# Residue replacements in an antibody Fv modelled against a DUF4926 protein

The target was a bacterial DUF4926 domain-containing protein, possibly represented here by a single domain.

Target sequence: MKLLDVVALTEDLPESGLHRGQVGTIVEAYEPGVFEVEFSDLTGKAYAIETLNASQLMTLYHQPIGEKTLLV

The site comprised an acidic and hydrophobic strand surface (V27, E28, Y30, E36, E38 and Y47 to T51), helical residues E15 and S16, and loop residues G17, L18 and A46.

Starting Fv: VH: QVQLQQSGDDLVKPGASVKLSCKASGYTFTRNRMDWIKQRPGQGLEWIGRILTASGRTYYNEIFKGKATLTVDISSSTAYIQLSSLSSEDSAVYFCARSEPGRSYYDYWGQGTSVTVSS VL: DIQMTQSPASLSASVGETVTITCRTSGDIGYSLAWYQQKQGKSPQLLVYNINNLADGVPSRFSGSGSVTQYTLKISSLQPEDFGNYYCQHNFRTQATFGGGTKVEIK

Predicted complex (target, then binder):
């Protein structure tokens, strides 16, 4: 999990009005496992920014991770 | 110990630009946030914006978009605010203030820089 | 967007009195409310964070309380060094906001 990764919340953040499953981008890495996450609407406008632990986040992938060699 | 040392006061002409600095020491500059706050004479505190000091990502009060530009120089641990198209309404004291990750308050403040726009 | 209204705008009190300053918000801000003291010609200094936690070195005569949309700073047994301006502040989402301030004058 690193800068510019796309992530989803794994839990609700009631104080911030954010919910499990909301998608954000890591915009700053502070210390191991501590990140600043920006939540943006579909137009790209940031509507929230939160400092979160890696345990509160799940990395999202738009394509398969790691290419397996299928040649036998 | 944490210190935020701001640049000296400026007297500037209307329509000009000014760039103010805030040099940080005593902590890891890139693992914190830096905010800028304006205070007009005899007035309250007004939040200008925030910069994430490693990435340079910025967040502004809508009122200050187009007026203020926040930047950083990581190698010198210095944050900057540039104020453009100065008018008398920009005459104020400008503070830099630090917040730690996950904290919503400013534990250290610079001494402030006074900008006076001559009429 | 969250509006903040701080009251009173000014107050005068004698040494030894107890005073309260109130900050009201237009919506629930959670626990991210802080209070600052600013003496004339100086930068603000943190007094209270997260509603009711005293910053290091702040005398115990200062206390914060409140929830949801109403928050209070209390100064018990007011001292001569307590006069100055006081501000509430919150962070919500991408924005920070300060209250309008309260000037505390000693009679």
């Amino acid at each position: 999990m690193k800068l510019l990764d796309v992530v989803a919340l794994t839990e609700d953040l009631p104080e911030s009005g954010l919910h499990r499953g909301q998608v954000g981008t890591i915009v700053e890495a502070y210390e191991p496992g501590v990140f600043e996450v920006e939540f943006s609407d579909l137009t790209g406008k940031a509507y929230a920014i939160e400092t979160l632990n890696a345990s509160q986040l799940m990395t999202l992938y738009h394509q398969p991770i790691g290419e397996k060699t299928l040649l036998v | 110990q944490v210190q935020l040392q701001q640049s000296g006061d400026d007297l500037v002409k209307p329509g000009a630009s000014v760039k103010l600095s805030c040099k940080a020491s005593g902590y890891t500059f890139t693992r914190n946030r830096m905010d800028w706050i304006k205070q007009r004479p005899g007035q309250g505190l007004e939040w200008i914006g925030r910069i994430l000091t490693a990435s340079g990502r910025t967040y502004y009060n809508e009122i200050f978009k187009g007026k203020a530009t926040l930047t950083v120089d990581i190698s010198s641990s210095t944050a900057y605010i540039q104020l453009s198209s100065l008018s008398s309404e920009d005459s104020a004291v400008y503070f830099c203030a630090r917040s730690e990750p996950g904290r919503s308050y400013y534990d250290y403040w610079g001494q402030g820089t006074s900008v006076t726009v001559s009429s | 967007d969250i509006q903040m209204t701080q009251s009173p705008a000014s107050l005068s009190a004698s040494v030894g009195e107890t005073v309260t300053i109130t900050c009201r918000t237009s919506g629930d801000i959670g626990y991210s409310l802080a209070w600052y003291q600013q003496k004339q010609g100086k930068s603000p200094q943190l007094l209270v964070y997260n509603i009711n936690n005293l910053a290091d070195g702040v005398p115990s005569r200062f206390s914060g309380s409140g929830s949801v949309t109403q928050y209070t700073l209390k100064i018990s047994s007011l001292q001569p060094e307590d006069f100055g301006n006081y501000y509430c502040q919150h962070n919500f989402r991408t924005q920070a906001t300060f209250g309008g301030g309260t000037k505390v004058e000693i009679k």

HC and LC mark the binder's heavy and light chains, each numbered sequentially. Nothing was measured in the laboratory; all structures and outcomes were computed. In each round, a script made replacements in the template, the best design up to that point.

## 1. HC R33S and HC P101K

Modelling of HC R33S with HC P101K indicated impaired binding. HC R33 had formed a salt bridge with target E36 and a hydrogen bond with target T51, while HC P101 had rested against target Y30. The variant could not be placed reliably. Losing those contacts may have mattered, but neither replacement was tested alone.

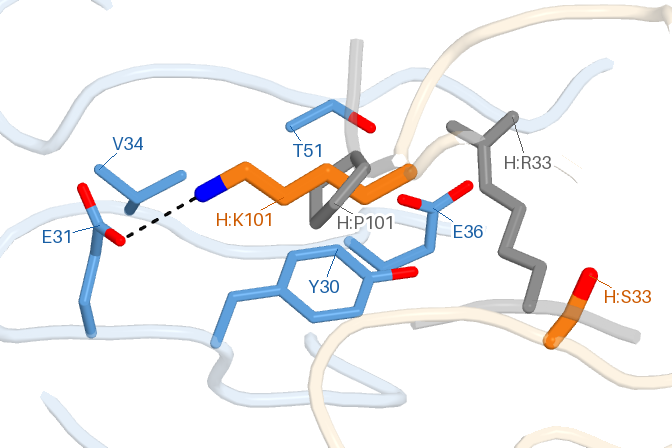
HC R33S and HC P101K near target Y30, E36 and T51, with old side chains gray, new ones orange and target residues blue. Here and below, any dashes link polar atoms that lie close in one sampled model; some don't hold up in repeat predictions, and the text doesn't count them.

## 2. HC R31T and HC Y59V

HC R31T with HC Y59V was likely a major setback. HC R31 had hydrogen-bonded to the backbone of target Y30, and HC Y59 had bonded to target E38 while lying against E38 and I49. No dependable pose emerged. Valine lacks tyrosine's hydroxyl and reach, a plausible cost that could not be separated from the other change.

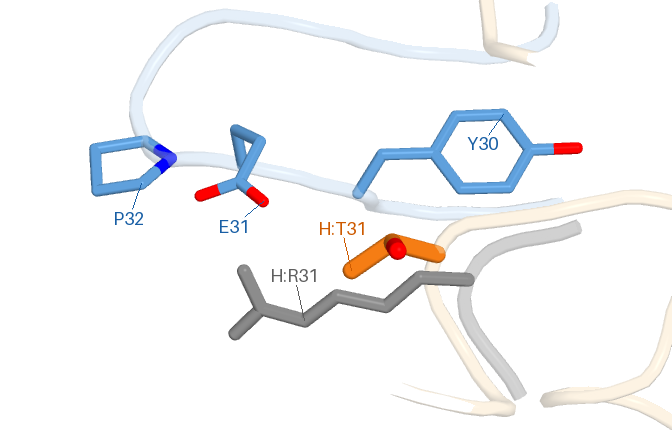
HC R31T near target Y30, E31 and P32.

## 3. LC G30R

LC G30R left the Fv an equally good binder in prediction. Glycine had made no stable contact, whereas arginine hydrogen-bonded to the backbone of target P14 and leaned on target E15. The cost of ordering a flexible side chain may have offset these additions, and the template was unchanged.

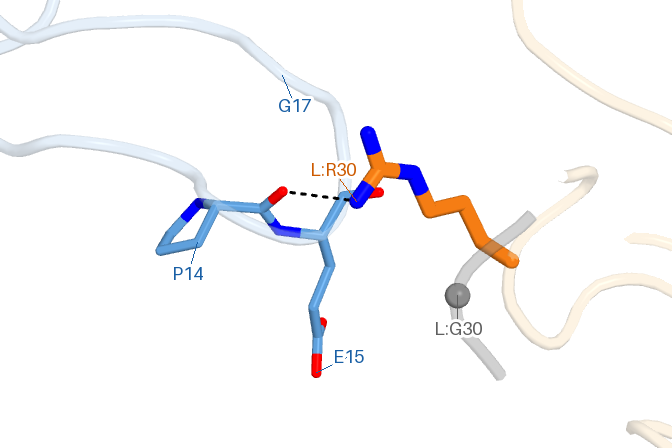
LC G30R near target P14, E15 and G17.

## 4. HC S104T

Computed binding was essentially unaltered by HC S104T. Neither residue at this CDR-H3 position engaged the target consistently, so the extra methyl group probably had little to act on. Serine was retained.

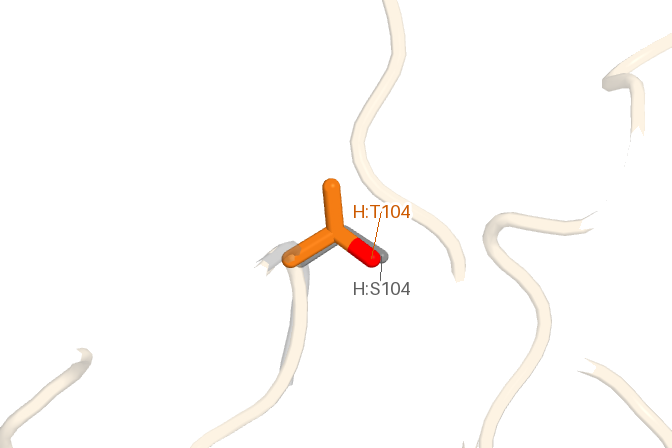
HC S104T, with no target residue close enough to draw.

## 5. LC T94I

LC T94I was likely a large improvement, and it entered the template. Threonine in CDR-L3 had touched target A46, A48 and I49; isoleucine lay against A46, Y47 and A48. Exchanging a hydroxyl for more hydrocarbon probably suited this nonpolar patch. Hydrogen bonds also appeared between the LC Y31 backbone and target E15, and between LC R93 and the backbone of target S16, suggesting a better-seated light chain.

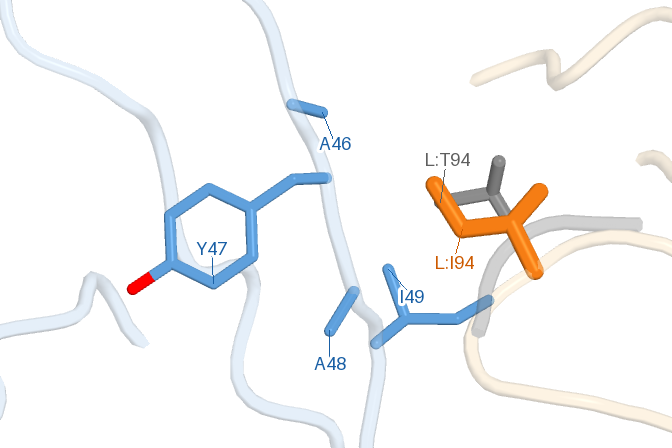
LC T94I near target A46, Y47, A48 and I49.

## 6. HC A54G and LC Y31T

HC A54G with LC Y31T made the Fv a stronger predicted binder, and both were carried forward. HC A54 had packed against target E28 and bonded to it through the backbone, whereas glycine only grazed it. LC T31 kept the tyrosine's backbone bond to target E15. These contacts did not explain the gain or show which replacement produced it.

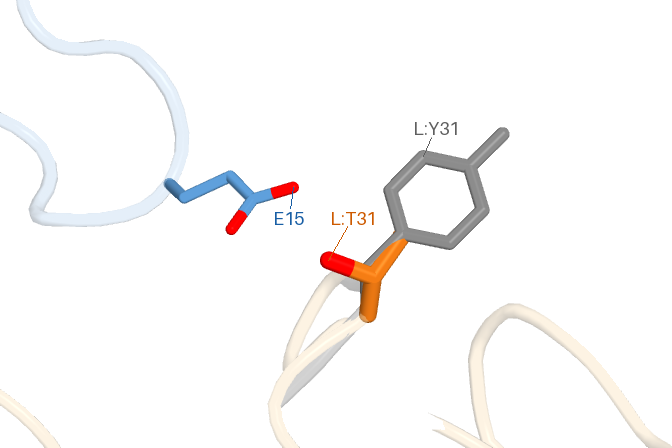
LC Y31T near target E15.

## 7. LC N91D and LC Q95P

The model indicated impaired binding for LC N91D with LC Q95P, and the pair was dropped. Neither position contacted the target steadily before or after. Although contacts formed elsewhere, LC T31 lost its bond to target E15, LC R93 its packing on target A48, and HC L52 its packing on target E36. A new charge or a rigid proline may have reshaped CDR-L3.

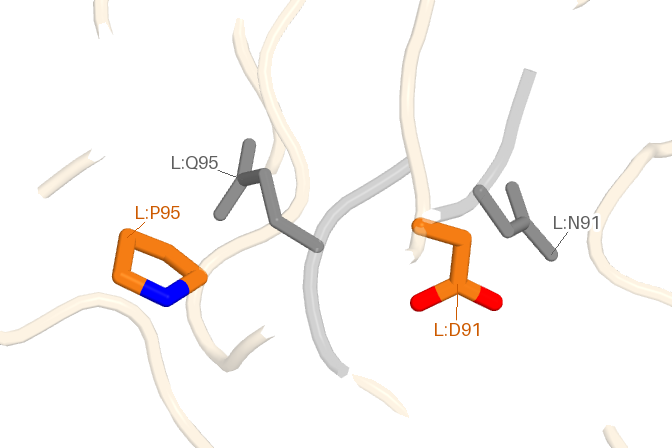
LC N91D and LC Q95P, with no target residue close enough to draw.

## 8. HC S99I

HC S99I was likely a setback and was not kept. Neither side chain made lasting target contact, yet the bond between LC T31 and target E15 disappeared. Added bulk at the base of CDR-H3 may have disturbed the interface indirectly.

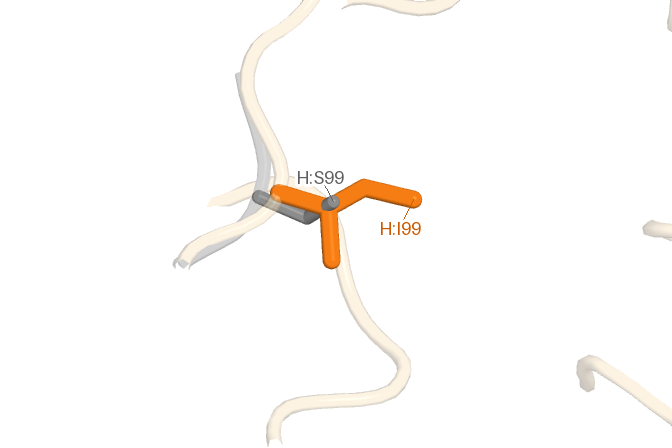
HC S99I, with no target residue close enough to draw.

## 9. HC P101I and LC I94V

HC P101I with LC I94V left a much weaker predicted binder and was discarded. HC I101 still met target Y30, but the shorter LC V94 lost target Y47 from the A46 to I49 stretch that isoleucine now covered. New polar contacts from HC R31 and HC R33 did not compensate. Reduced packing, loss of proline's rigidity or both could have been responsible.

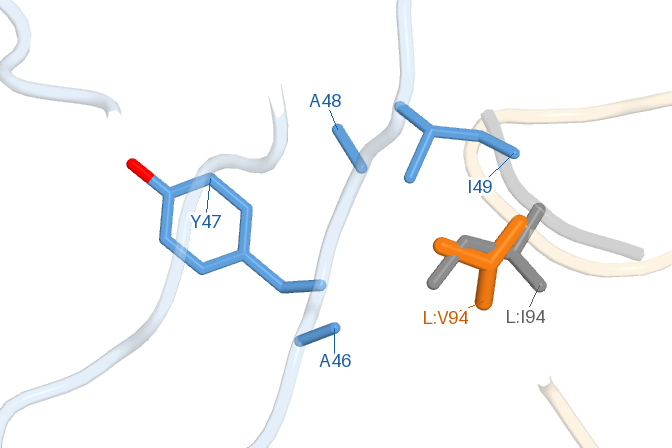
LC I94V near target A46, Y47, A48 and I49.

## 10. HC R31F and HC S55N

Modelling of HC R31F with HC S55N indicated severely impaired binding, so the template stood. Phenylalanine lost arginine's bond to the backbone of target Y30 and scarcely reached that residue. HC S55 had packed on target E28 and bonded to it through both side chain and backbone; asparagine kept only the bond to the backbone of target V27. HC L52 also lost its packing, suggesting that this part of CDR-H2 suited a small polar residue, though the two changes were not separated.

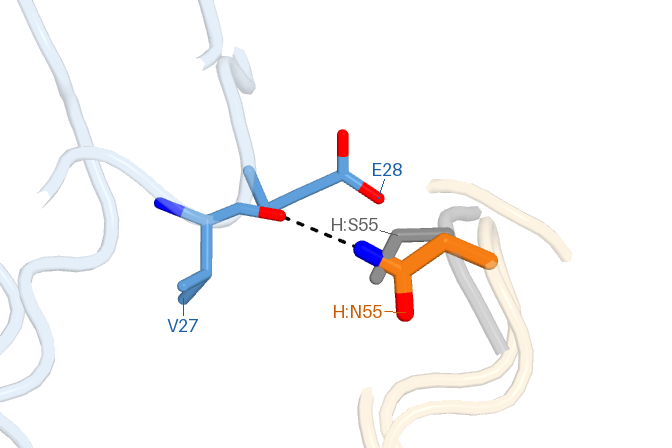
HC S55N near target V27 and E28.

## 11. HC G54A and LC I94T

HC G54A with LC I94T, both reversions, was likely a large setback and was rejected. Alanine regained its contacts with target E28, but threonine touched only A46 of the target's nonpolar patch. Together with round 5, this pointed to the loss of isoleucine as the probable main cause.

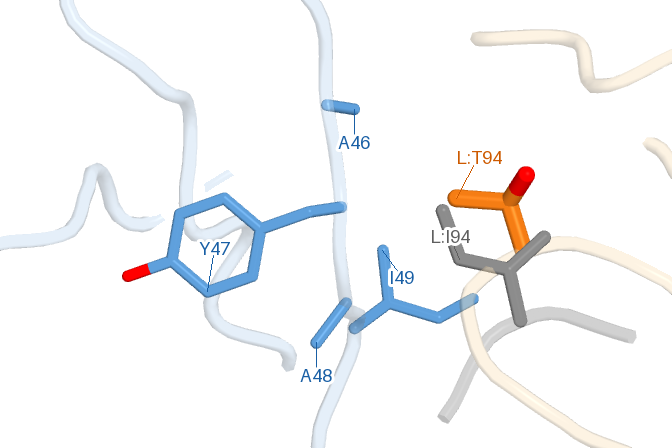
LC I94T near target A46, Y47, A48 and I49.

## 12. LC I94P

LC I94P left the Fv a weaker binder in prediction, and isoleucine stayed. Proline retained only target I49 from the patch, and light-chain contacts with target E15, S16 and G17 were lost. Its compact ring probably covered less surface and constrained the loop.

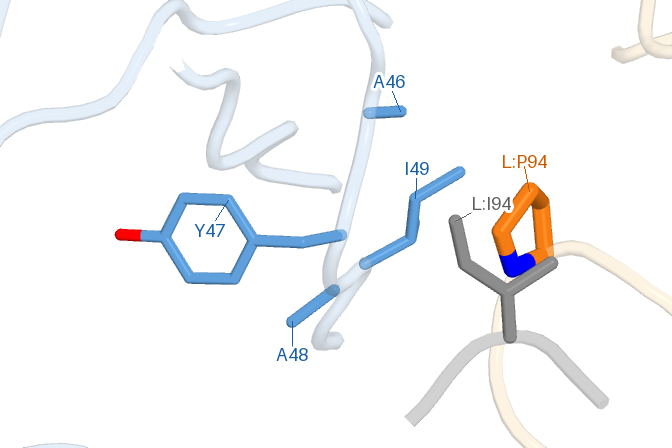
LC I94P near target A46, Y47, A48 and I49.

## 13. HC R31G

Computed binding was about the same with HC R31G, which was not adopted. Arginine's hydrogen bond and packing at target Y30 gave way to a marginal touch. Those contacts therefore seemed dispensable, casting more suspicion on HC Y59V and HC S55N in rounds 2 and 10.

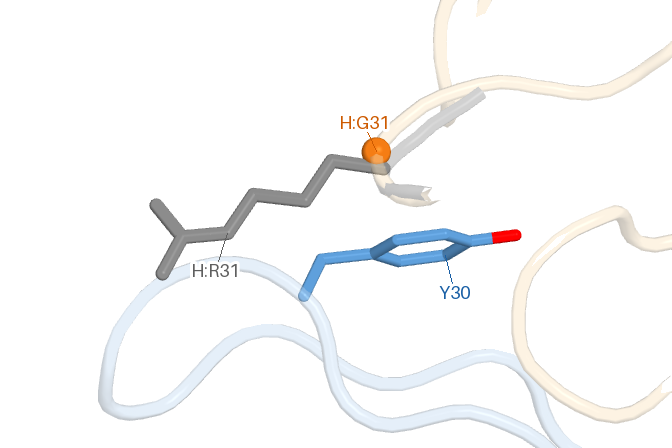
HC R31G near target Y30.

## 14. LC G30R

LC G30R, repeated on the newer template, was likely a wash and was not kept. Where glycine had just brushed target E15, arginine again packed against it and bonded to the backbone of target P14. As in round 3, extra contacts here brought no clear predicted benefit.

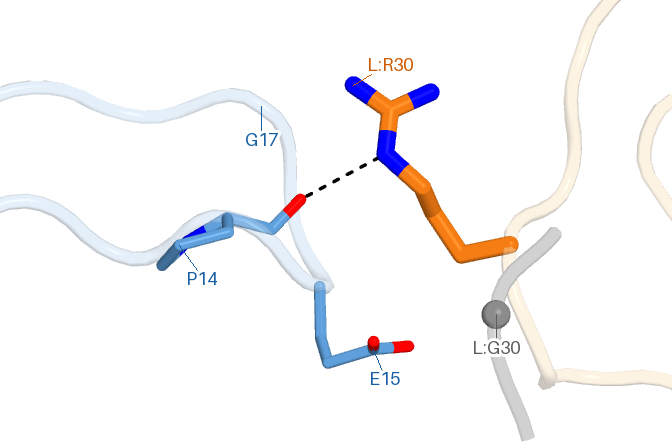
LC G30R near target P14, E15 and G17.

## 15. HC G54Q

HC G54Q left an equally good predicted binder, and glycine remained. Glutamine restored packing and a backbone bond to target E28 and bonded to the backbone of target A29, while HC S55 lost its bond to target V27. Gains and losses may have balanced, and the position evidently had room for a larger residue.

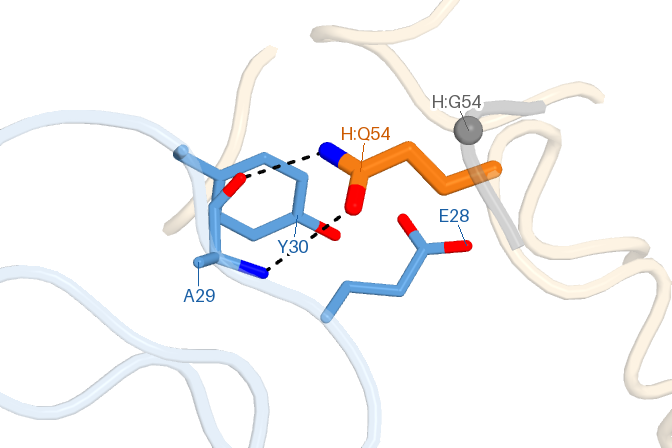
HC G54Q near target E28, A29 and Y30.

## Final design and site preferences

The best design carried HC A54G, LC Y31T and LC T94I. It was predicted to bind far better than the starting Fv, with moderate confidence in its interface.

Final Fv: VH: QVQLQQSGDDLVKPGASVKLSCKASGYTFTRNRMDWIKQRPGQGLEWIGRILTGSGRTYYNEIFKGKATLTVDISSSTAYIQLSSLSSEDSAVYFCARSEPGRSYYDYWGQGTSVTVSS VL: DIQMTQSPASLSASVGETVTITCRTSGDIGTSLAWYQQKQGKSPQLLVYNINNLADGVPSRFSGSGSVTQYTLKISSLQPEDFGNYYCQHNFRIQATFGGGTKVEIK

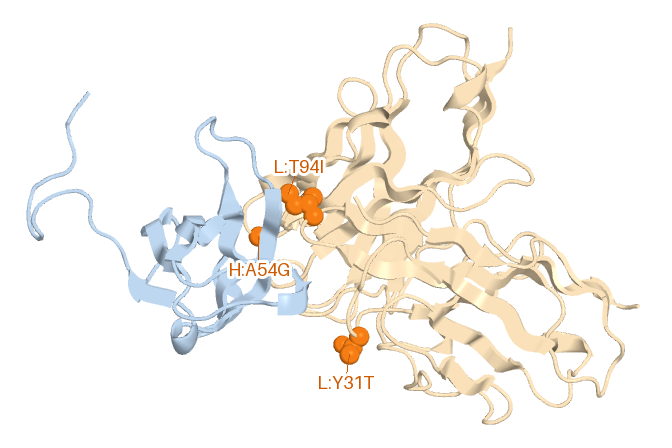
The final complex, with the target pale blue, the binder pale orange and side chains that differ from the start as orange spheres.

The predictions most clearly favored isoleucine at LC 94, a branched hydrophobic side chain spanning target A46 to I49. Threonine and proline fared worse, as did valine in a paired change. Nearby, LC T31, F92 and R93 engaged target E15 to G17, largely through hydrogen bonds involving backbone atoms.

Against the acidic strands, the favored design offered positive charges and hydroxyls: HC R33 for target E36, HC R57 and Y59 for target E38, and HC S55 for target E28. HC L52 and P101 added nonpolar packing. Support for these roles came from modelled contacts and, where tested, only paired replacements. HC 31, HC 54, HC 104 and LC 30 tolerated individual changes without benefit. Overall, the predictions favored preserving the heavy chain's polar network and the light chain's hydrophobic contact, while avoiding added bulk at HC 99 and the combination of LC N91D with LC Q95P.